Editing a helical minibinder against a LytR protein from Mumia

A phenylalanine projects from the middle of a hydrophobic helix near the N-terminus of the target, the LytR cell envelope-related transcriptional attenuator from Mumia. The starting design, a minibinder of 75 residues, sets both of its helices against this aromatic ring. Every structure and outcome described here is computed rather than measured.

The target sequence is: MSRGLRTFLTMAVLVAVFAGGTWYGVRLLVSDPPGLPEAGADLTCRNRTLESGEQLTAREVRVNVLNASGASGIANRTMINLEARGFQPGEIGNATEDTKVKNVQIVARRPNRVDARLVAAQFKGKKTYQEGTPEGEATVLVIVGDDYKGLRKKAKAPQAMKAKNRVTICVPQATPVDVG

The starting binder sequence is: SLLIEMMKLVWMANRRMYKRRMRKVKRLMKEVKRRGGSKRIAEKLKKNEKRYGLAEAILNINKLIIKIAEEIEAN

Predicted structure:
């Protein structure tokens, strides 16, 4: 019994540590709400196949905007102006400190695709292009730099552009899809 | 023993919960990053991922506790 008592006490301690660890582990898993700002309300898109000559309109293109300049508020103002032209808003934010952009850099999976071309046509001045995958559901990322020249006049910028070739583009949905 | 089997069942349920939660957190991280890659949002998402990583470490420790309990019972 005394040796059995030592074994019993050791097992009791192990069970207590296990129970405490289980409780704390469950608290870690549920203490952070899965409903961080409902960014997912705009996170789905649908593939649309455009045939050669078919038009893509601004409302079918979601754009992210990052500020790589030293001035504050440029990404937000650019997004507001793009929205006024019919583009769907994606994310705005700041580029990393090592991002060097003079005027505008257009980032897309295929920068010569009709969606990237339509977005690029909104801006004045020389643009640089980079192959990349924009975050989220946007298909085009605009990075504005220190020498940002702004957008062309709305009357001179195209509202739609014809696809040169058959292409499939992930087009924003008008309302969020409940996937839950 | 019955106690050890119950501990194993609890551990397996917690591991299953961990896997479901980590998948959800990683999907939420991707979805929130779609909003332009904001540094503040990205840092918050990394903090959430670290918390769930701590939960995984606890699961590993609890697995060792089960093994130790089995060895004690075998003696």
């Amino acid at each position: 019994m005394s040796r059995g008592l030592r074994t019993f006490l050791t097992m009791a301690v192990l069970v207590a540590v296990f129970a405490g660890g289980t409780w704390y582990g469950v608290r870690l898993l549920v203490s952070d709400p899965p409903g961080l700002p409902e960014a997912g309300a705009d996170l789905t898109c649908r593939n649309r196949t455009l045939e050669s000559g078919e038009q893509l309109t601004a409302r079918e293109v979601r754009v992210n905007v990052l500020n790589a300049s030293g001035a504050s508020g440029i990404a937000n103002r650019t997004m507001i102006n793009l929205e006024a032209r019919g583009f769907q808003p994606g994310e705005i934010g700041n580029a990393t400190e090592d991002t060097k952009v003079k005027n505008v850099q257009i980032v897309a999976r295929r920068p010569n695709r009709v969606d990237a071309r339509l977005v690029a046509a909104q801006f004045k001045g020389k643009k640089t292009y980079q192959e990349g995958t924009p975050e989220g559901e946007a298909t085009v990322l605009v990075i504005v730099g220190d020498d940002y020249k702004g957008l062309r006049k709305k009357a001179k910028a195209p509202q739609a552009m014809k696809a040169k070739n058959r292409v499939t583009i992930c087009v924003p949905q008008a309302t969020p899809v409940d996937v839950g | 023993s019955l106690l050890i089997e119950m501990m194993k069942l609890v551990w397996m349920a917690n591991r299953r919960m961990y896997k479901r939660r980590m998948r959800k957190v990683k999907r939420l991280m991707k979805e929130v990053k779609r909003r332009g890659g904001s540094k503040r949002i990205a840092e918050k998402l990394k903090k959430n991922e670290k918390r769930y990583g701590l939960a995984e470490a606890i699961l590993n420790i609890n697995k060792l506790i089960i093994k130790i309990a089995e060895e004690i019972e075998a003696n």

In the starting model, binder Met7, Val10, Trp11, Asn62, Ile65 and Ile66 surround that ring, target Phe18. To one side, binder Ala69 and Ile72 meet target Met11. To the other, binder Met17, Tyr18, Arg21, Tyr52 and Ala55 gather around target Leu29. Each design below is made from the running best and compared with it, beginning with this starting binder.

The first design is p.Asn14Thr + p.Arg35Ser, and its predicted effect on binding is essentially null. In the binder's first helix, Asn14 only grazes target Thr22, Val26 and Leu29, and threonine does the same. Binder Arg35 has no stable partner in this pose, while serine brushes target Thr133 and Leu141. A hydrogen bond also appears between binder Arg51 and target Ser31, but these small changes bring no clear advantage, and neither edit is kept.

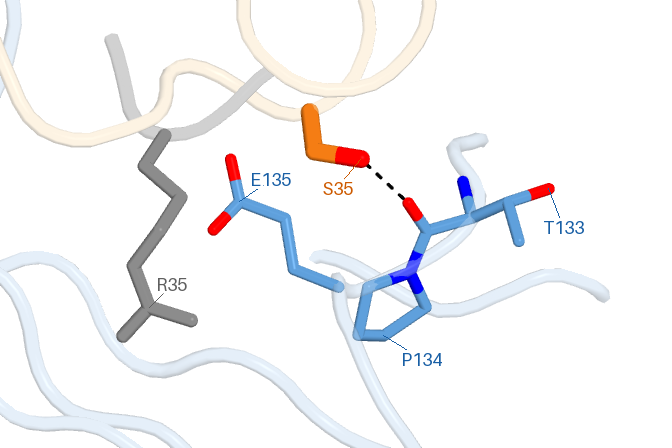
The p.Arg35Ser edit near target Thr133, Pro134 and Glu135, with the old binder laid onto the new pose, the old side chain in gray, the new one in orange and target residues in blue. Throughout, dashed lines are the polar contacts of just the one model drawn; the text follows the consensus of the predictions, so the two can differ.

With p.Val10Asn + p.Ile61Val, the modelled grip on the target neither tightens nor loosens. Binder Val10 rests against target Phe18, whereas the more polar asparagine only skims Phe18 and Thr22, and the pose shifts. Binder position 61, in the second helix, makes no lasting contact with either side chain. The other residues around the ring may make up for the lost valine. The starting binder remains the running best.

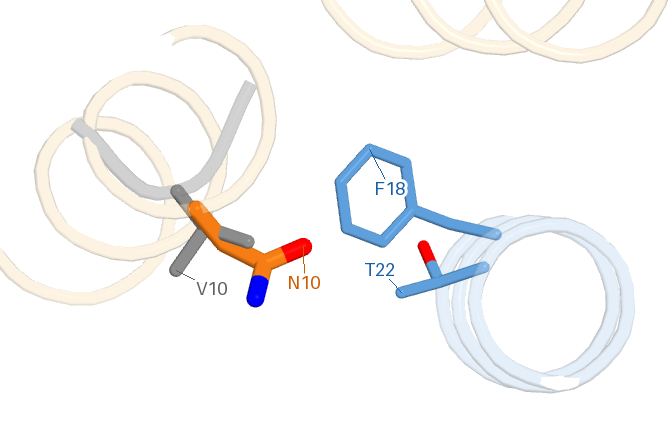
The p.Val10Asn edit beside target Phe18 and Thr22, with the old binder laid onto the new pose.

In terms of predicted binding, p.Arg34Asn + p.Ala55Glu is neither a gain nor a loss. Binder Arg34 gives up a salt bridge to target Glu137, and asparagine finds no replacement. Glutamate at binder position 55 keeps alanine's contacts with target Leu28 and Leu29 and reaches Gly25 as the pose moves. A loss and a gain may cancel, or both may matter little. The pair is set aside.

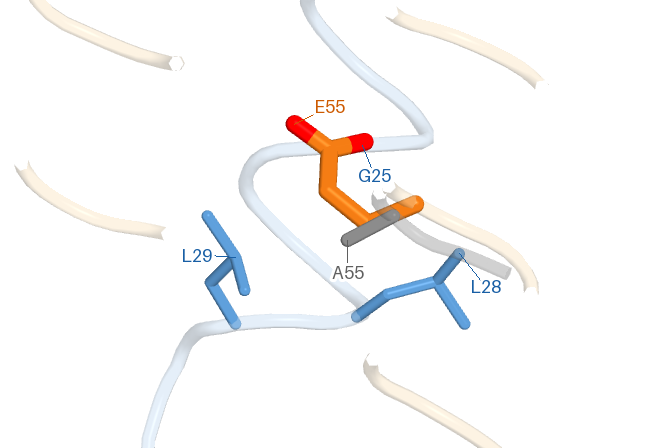
The p.Ala55Glu edit beside target Gly25, Leu28 and Leu29, with the old binder laid onto the new pose.

The next design, p.Gly36Leu + p.Ile58Glu, is expected to weaken binding. Beforehand, Gly36 in the binder's connecting loop lightly touches target Glu91, and binder Ile58 lies against target Gly21 and Tyr24. Afterward, the binder cannot be placed reliably, so there are no new contacts to read. Glutamate may be costly on a largely nonpolar surface, and leucine may strain a turn that benefits from glycine's flexibility. Either edit could be responsible, and both are dropped.

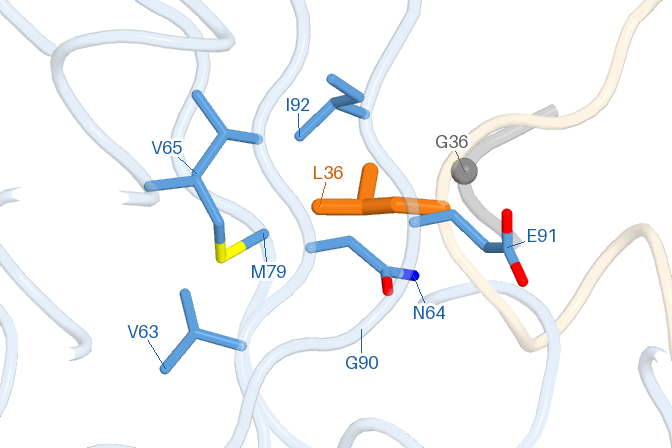
The p.Gly36Leu edit, with the variant laid onto the earlier pose near target residues including Gly90, Glu91 and Ile92.

Looking at p.Asn48Arg, the computed verdict on binding is favorable. Asn48, in the binder's second helix, scarcely reaches Asp32 in the loop that follows the target helix. Arginine forms a salt bridge with that aspartate and lies against both it and target Leu36, with a shift in pose. Its length and positive charge probably work together, spanning the gap to meet an acidic partner. This design becomes the running best.

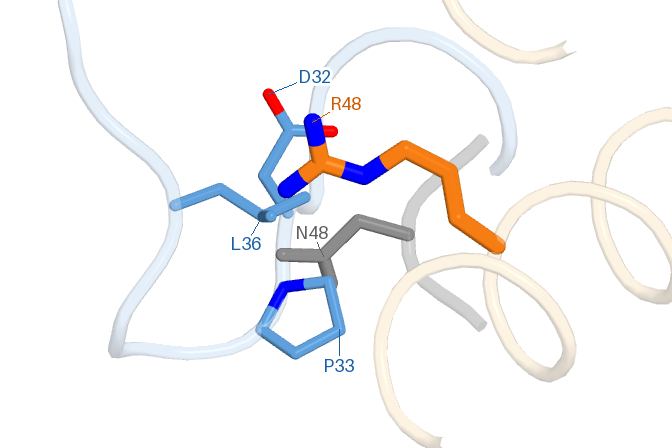
The p.Asn48Arg edit beside target Asp32, Pro33 and Leu36.

For the p.Met17Asp variant, we'd expect binding on par with the running best's. Binder Met17 leans on target Leu29, and the shorter, charged aspartate keeps only a faint contact. Other binder residues also cover that leucine, which may explain why the methionine is dispensable. The edit is not carried forward.

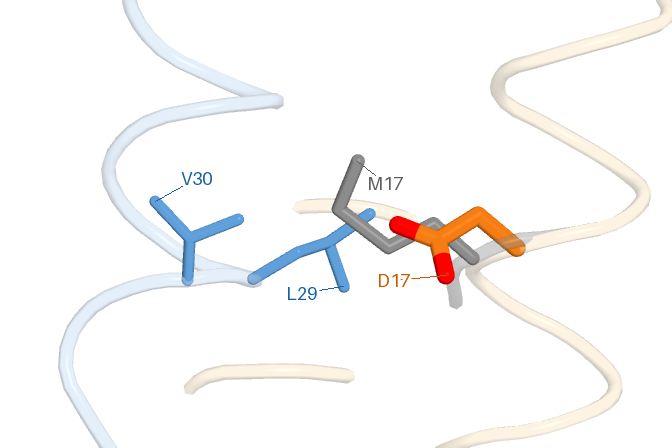
The p.Met17Asp edit beside target Leu29 and Val30.

The predicted effect of p.Ala42Ile on binding is negligible. Ala42, near the start of the binder's second helix, just brushes target Thr96. With isoleucine the pose shifts and the position has no steady partner, so the added hydrophobic bulk apparently finds nothing on the target to cover. Alanine stays.

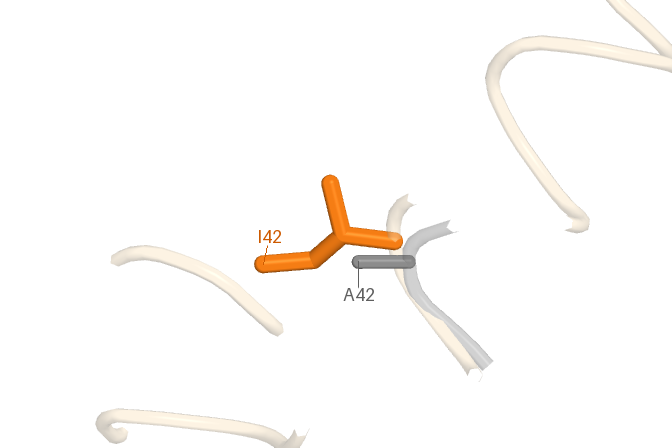
The p.Ala42Ile edit, with the old binder laid onto the new pose and no target residue near enough to draw.

With p.Ile41Glu + p.Ala69Met, the modelled grip tightens greatly. Binder Ala69 touches only target Met11, while methionine extends across Met11, Leu14 and Val15, a nonpolar patch well suited to a long, flexible side chain. Binder Glu41 lies against target Glu135 as isoleucine does, but brings like charges close together, which does not by itself explain a gain.

Further contacts appear with the target's folded domain: binder Glu31 meets target Gly132, binder Arg34 hydrogen-bonds to target Gln130, and the backbone of binder Arg35 bonds to target Gln105. Fuller packing on the helix and better seating on the domain may both contribute, although neither edit is tested alone. Both join Arg48 in the running best.

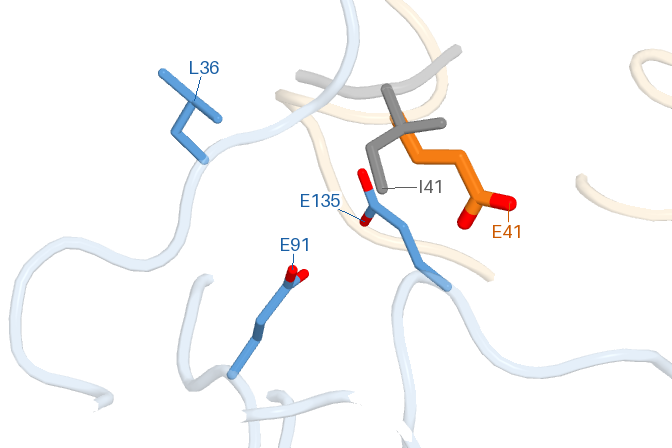
The p.Ile41Glu edit among target Leu36, Glu91 and Glu135.

In terms of computed binding, p.Ile72Leu is no step forward or back. Near the binder's C-terminus, both isomers rest on target Met11, suggesting that the exact branching matters little here. The contact between binder Glu31 and target Gly132 disappears without evident cost. The running best keeps Ile72.

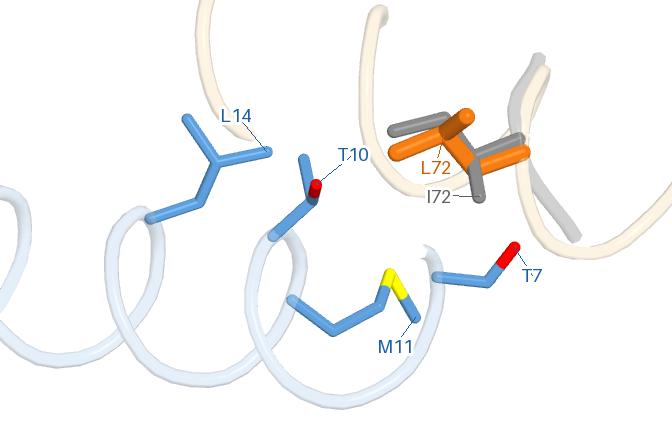
The p.Ile72Leu edit beside target Thr7, Thr10, Met11 and Leu14.

The pair p.Glu41Arg + p.Lys44Arg is expected to weaken binding sharply. Arginine at binder position 41 still touches target Glu135 but forms no salt bridge, despite its opposite charge. Binder Lys44 does have a salt bridge to Glu135, and its replacement loses steady contact altogether. Binder Glu31 also lets go of target Gly132 and Thr133, and binder Arg34 loses its bond to target Gln130. The bulkier arginines may unsettle this whole region, though their separate effects are unknown. Matching charges on paper is no guarantee of a good fit, and both edits are discarded.

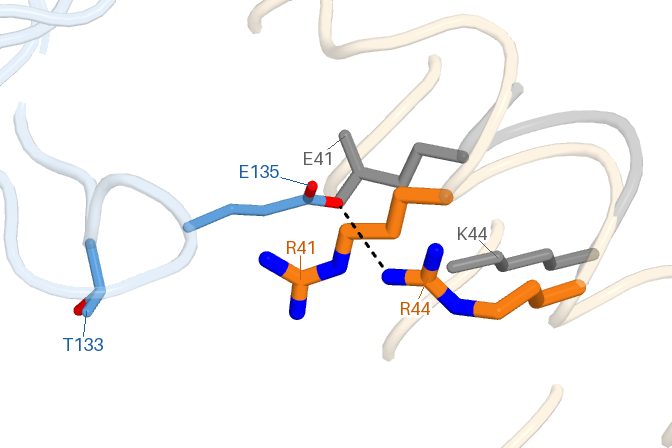
The p.Glu41Arg + p.Lys44Arg edits near target Thr133 and Glu135.

For p.Ile65Lys, the predicted verdict on binding is unfavorable. Binder Ile65 sits against target Leu14, Val17 and Phe18, and lysine loses the Leu14 contact. Target Phe18 also loses its packing with binder Trp11 and its backbone hydrogen bond with binder Asn62. A bond gained between binder Arg51 and target Ser31 does not compensate. A long, charged side chain probably fits poorly in this nonpolar patch and disturbs its neighbors, so Ile65 is retained.

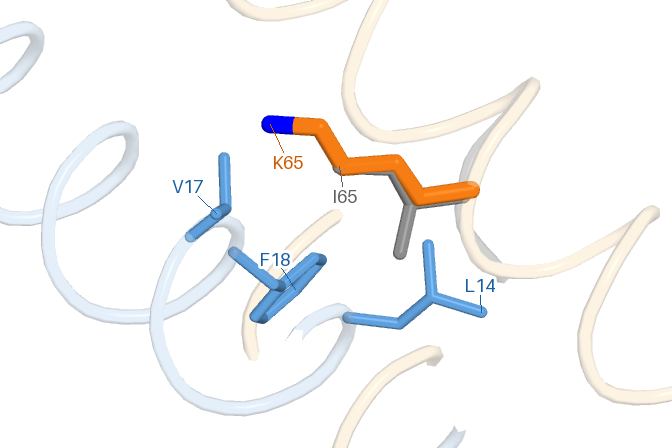
The p.Ile65Lys edit beside target Leu14, Val17 and Phe18.

For the p.Ile66Asn variant, we'd expect binding much like that of the running best. Asparagine keeps isoleucine's contact with target Phe18, and binder Met7 gains one with target Val15. This side of the ring seems to accept a neutral polar residue of roughly similar size. The running best is unchanged.

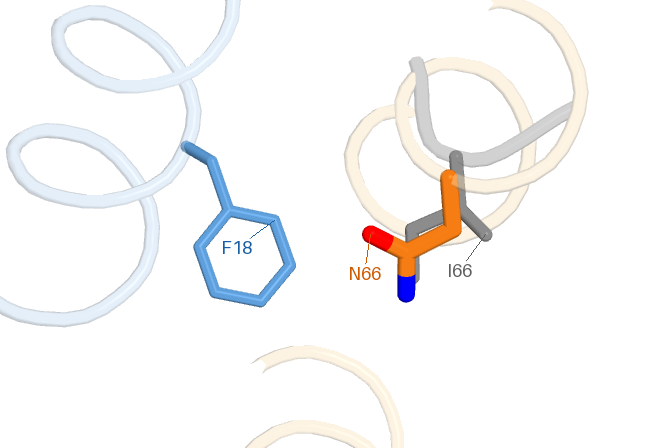
The p.Ile66Asn edit beside target Phe18.

The computed effect of p.Trp11Phe on binding is neutral. Either aromatic side chain reaches target Phe18 from the binder's first helix, so the smaller ring appears sufficient. Binder Asn62 loses its hydrogen bond to the backbone of that target residue with no clear penalty. Tryptophan stays.

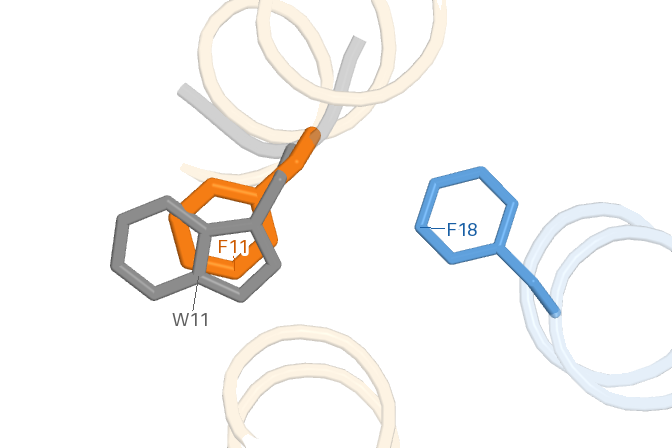
The p.Trp11Phe edit beside target Phe18.

With p.Asn62Ala, the predicted grip is neither firmer nor looser. Binder Asn62 touches target Phe18 and hydrogen-bonds to its backbone and to target Thr22. Alanine keeps only the packing, while binder Ile58 gains a contact with target Gly25. Polar groups must shed water to bond at an interface, so these hydrogen bonds may be worth little on balance. The edit is not kept.

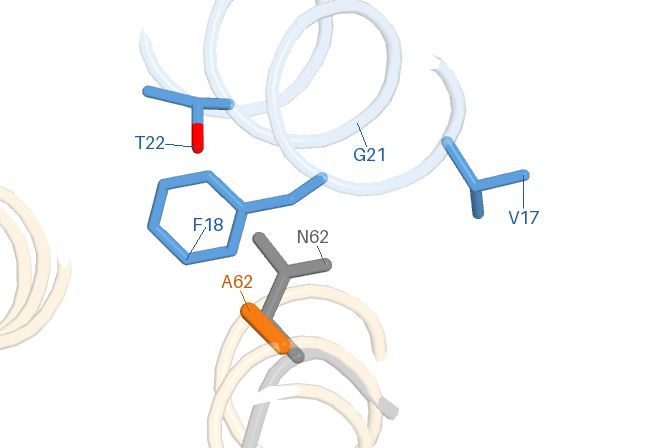
The p.Asn62Ala edit among target Val17, Phe18, Gly21 and Thr22.

In terms of predicted binding, p.Glu31Lys is a large step backward. Glu31, late in the binder's first helix, lies against target Gly132 and hydrogen-bonds to the backbone of Thr133. Lysine holds neither contact. The losses spread to the bonds from binder Arg34 to target Gln130 and the Glu131 backbone, and from the backbone of binder Arg35 to target Gln105. A longer side chain of reversed charge seems to unseat this stretch of the binder. Glu31 remains.

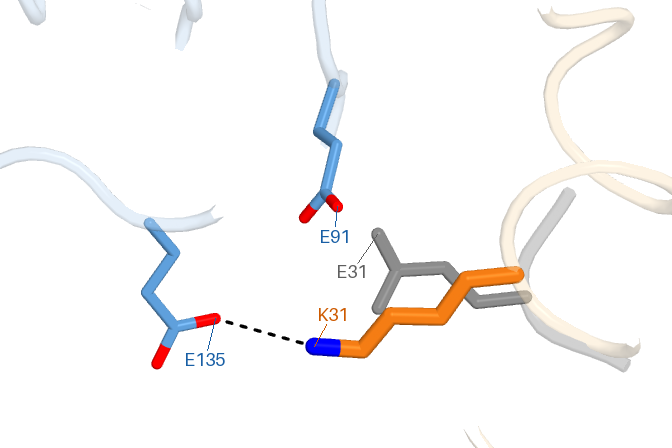
The p.Glu31Lys edit near target Glu91 and Glu135, with the old binder laid onto the new pose.

The pair p.Glu31Asp + p.Ile65Asn is expected to leave binding about as it is. Aspartate also loses the contacts with target Gly132 and Thr133, and binder Arg35 loses a bond to the Thr133 backbone, but the bonds of binder Arg34 persist. Asparagine at binder position 65 gives up target Val17 and Phe18 while touching Leu14 and bonding to its backbone. Unless the edits offset each other, this suggests that the earlier lysines suffer more from their charge or length than from the removal of glutamate or isoleucine. Neither edit is adopted.

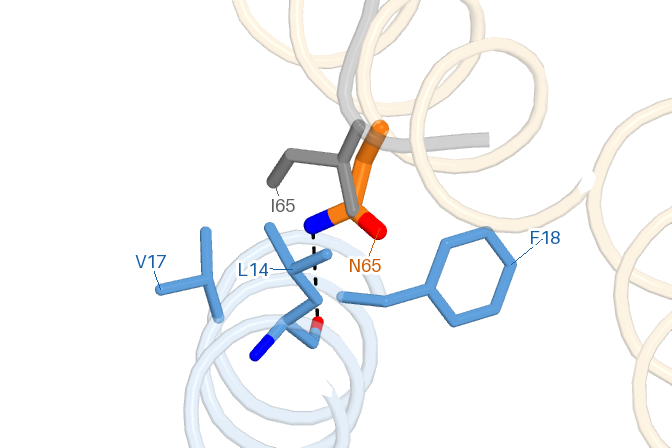
The p.Ile65Asn edit beside target Leu14, Val17 and Phe18.

The best design overall is p.Ile41Glu + p.Asn48Arg + p.Ala69Met. It is predicted to bind far better than the starting binder, and its interface is modelled with confidence.

Its sequence is: SLLIEMMKLVWMANRRMYKRRMRKVKRLMKEVKRRGGSKREAEKLKKREKRYGLAEAILNINKLIIKIMEEIEAN

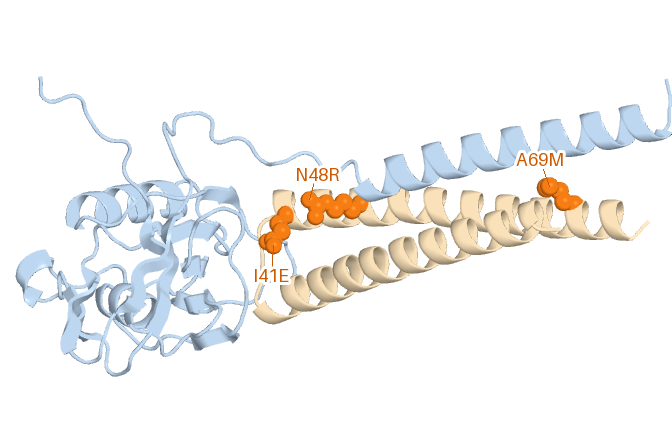
The whole final complex, with the target in pale blue, the binder in pale orange and the side chains changed by p.Ile41Glu + p.Asn48Arg + p.Ala69Met as orange spheres.

The predictions favor a binder that covers the target's hydrophobic helix while also holding the loop and domain beyond it. Along the helix, they favor methionine at binder position 69, a benefit seen only together with Glu41, and an uncharged residue at 65. Nonpolar Ile58 and the loop's Gly36 are safest left alone, since replacing them together with glutamate and leucine weakens predicted binding. Binder positions 10, 11, 62 and 66 around target Phe18 tolerate the edits tried but show no gain.

Beyond the helix, the predictions favor a long, positive arginine at binder position 48 facing target Asp32, Glu41 with Lys44 beside target Glu135, and an acidic residue at binder position 31, with binder Arg34 and Arg35 hydrogen-bonding to the domain. They disfavor lysine at binder position 31 or 65, and paired arginines at 41 and 44.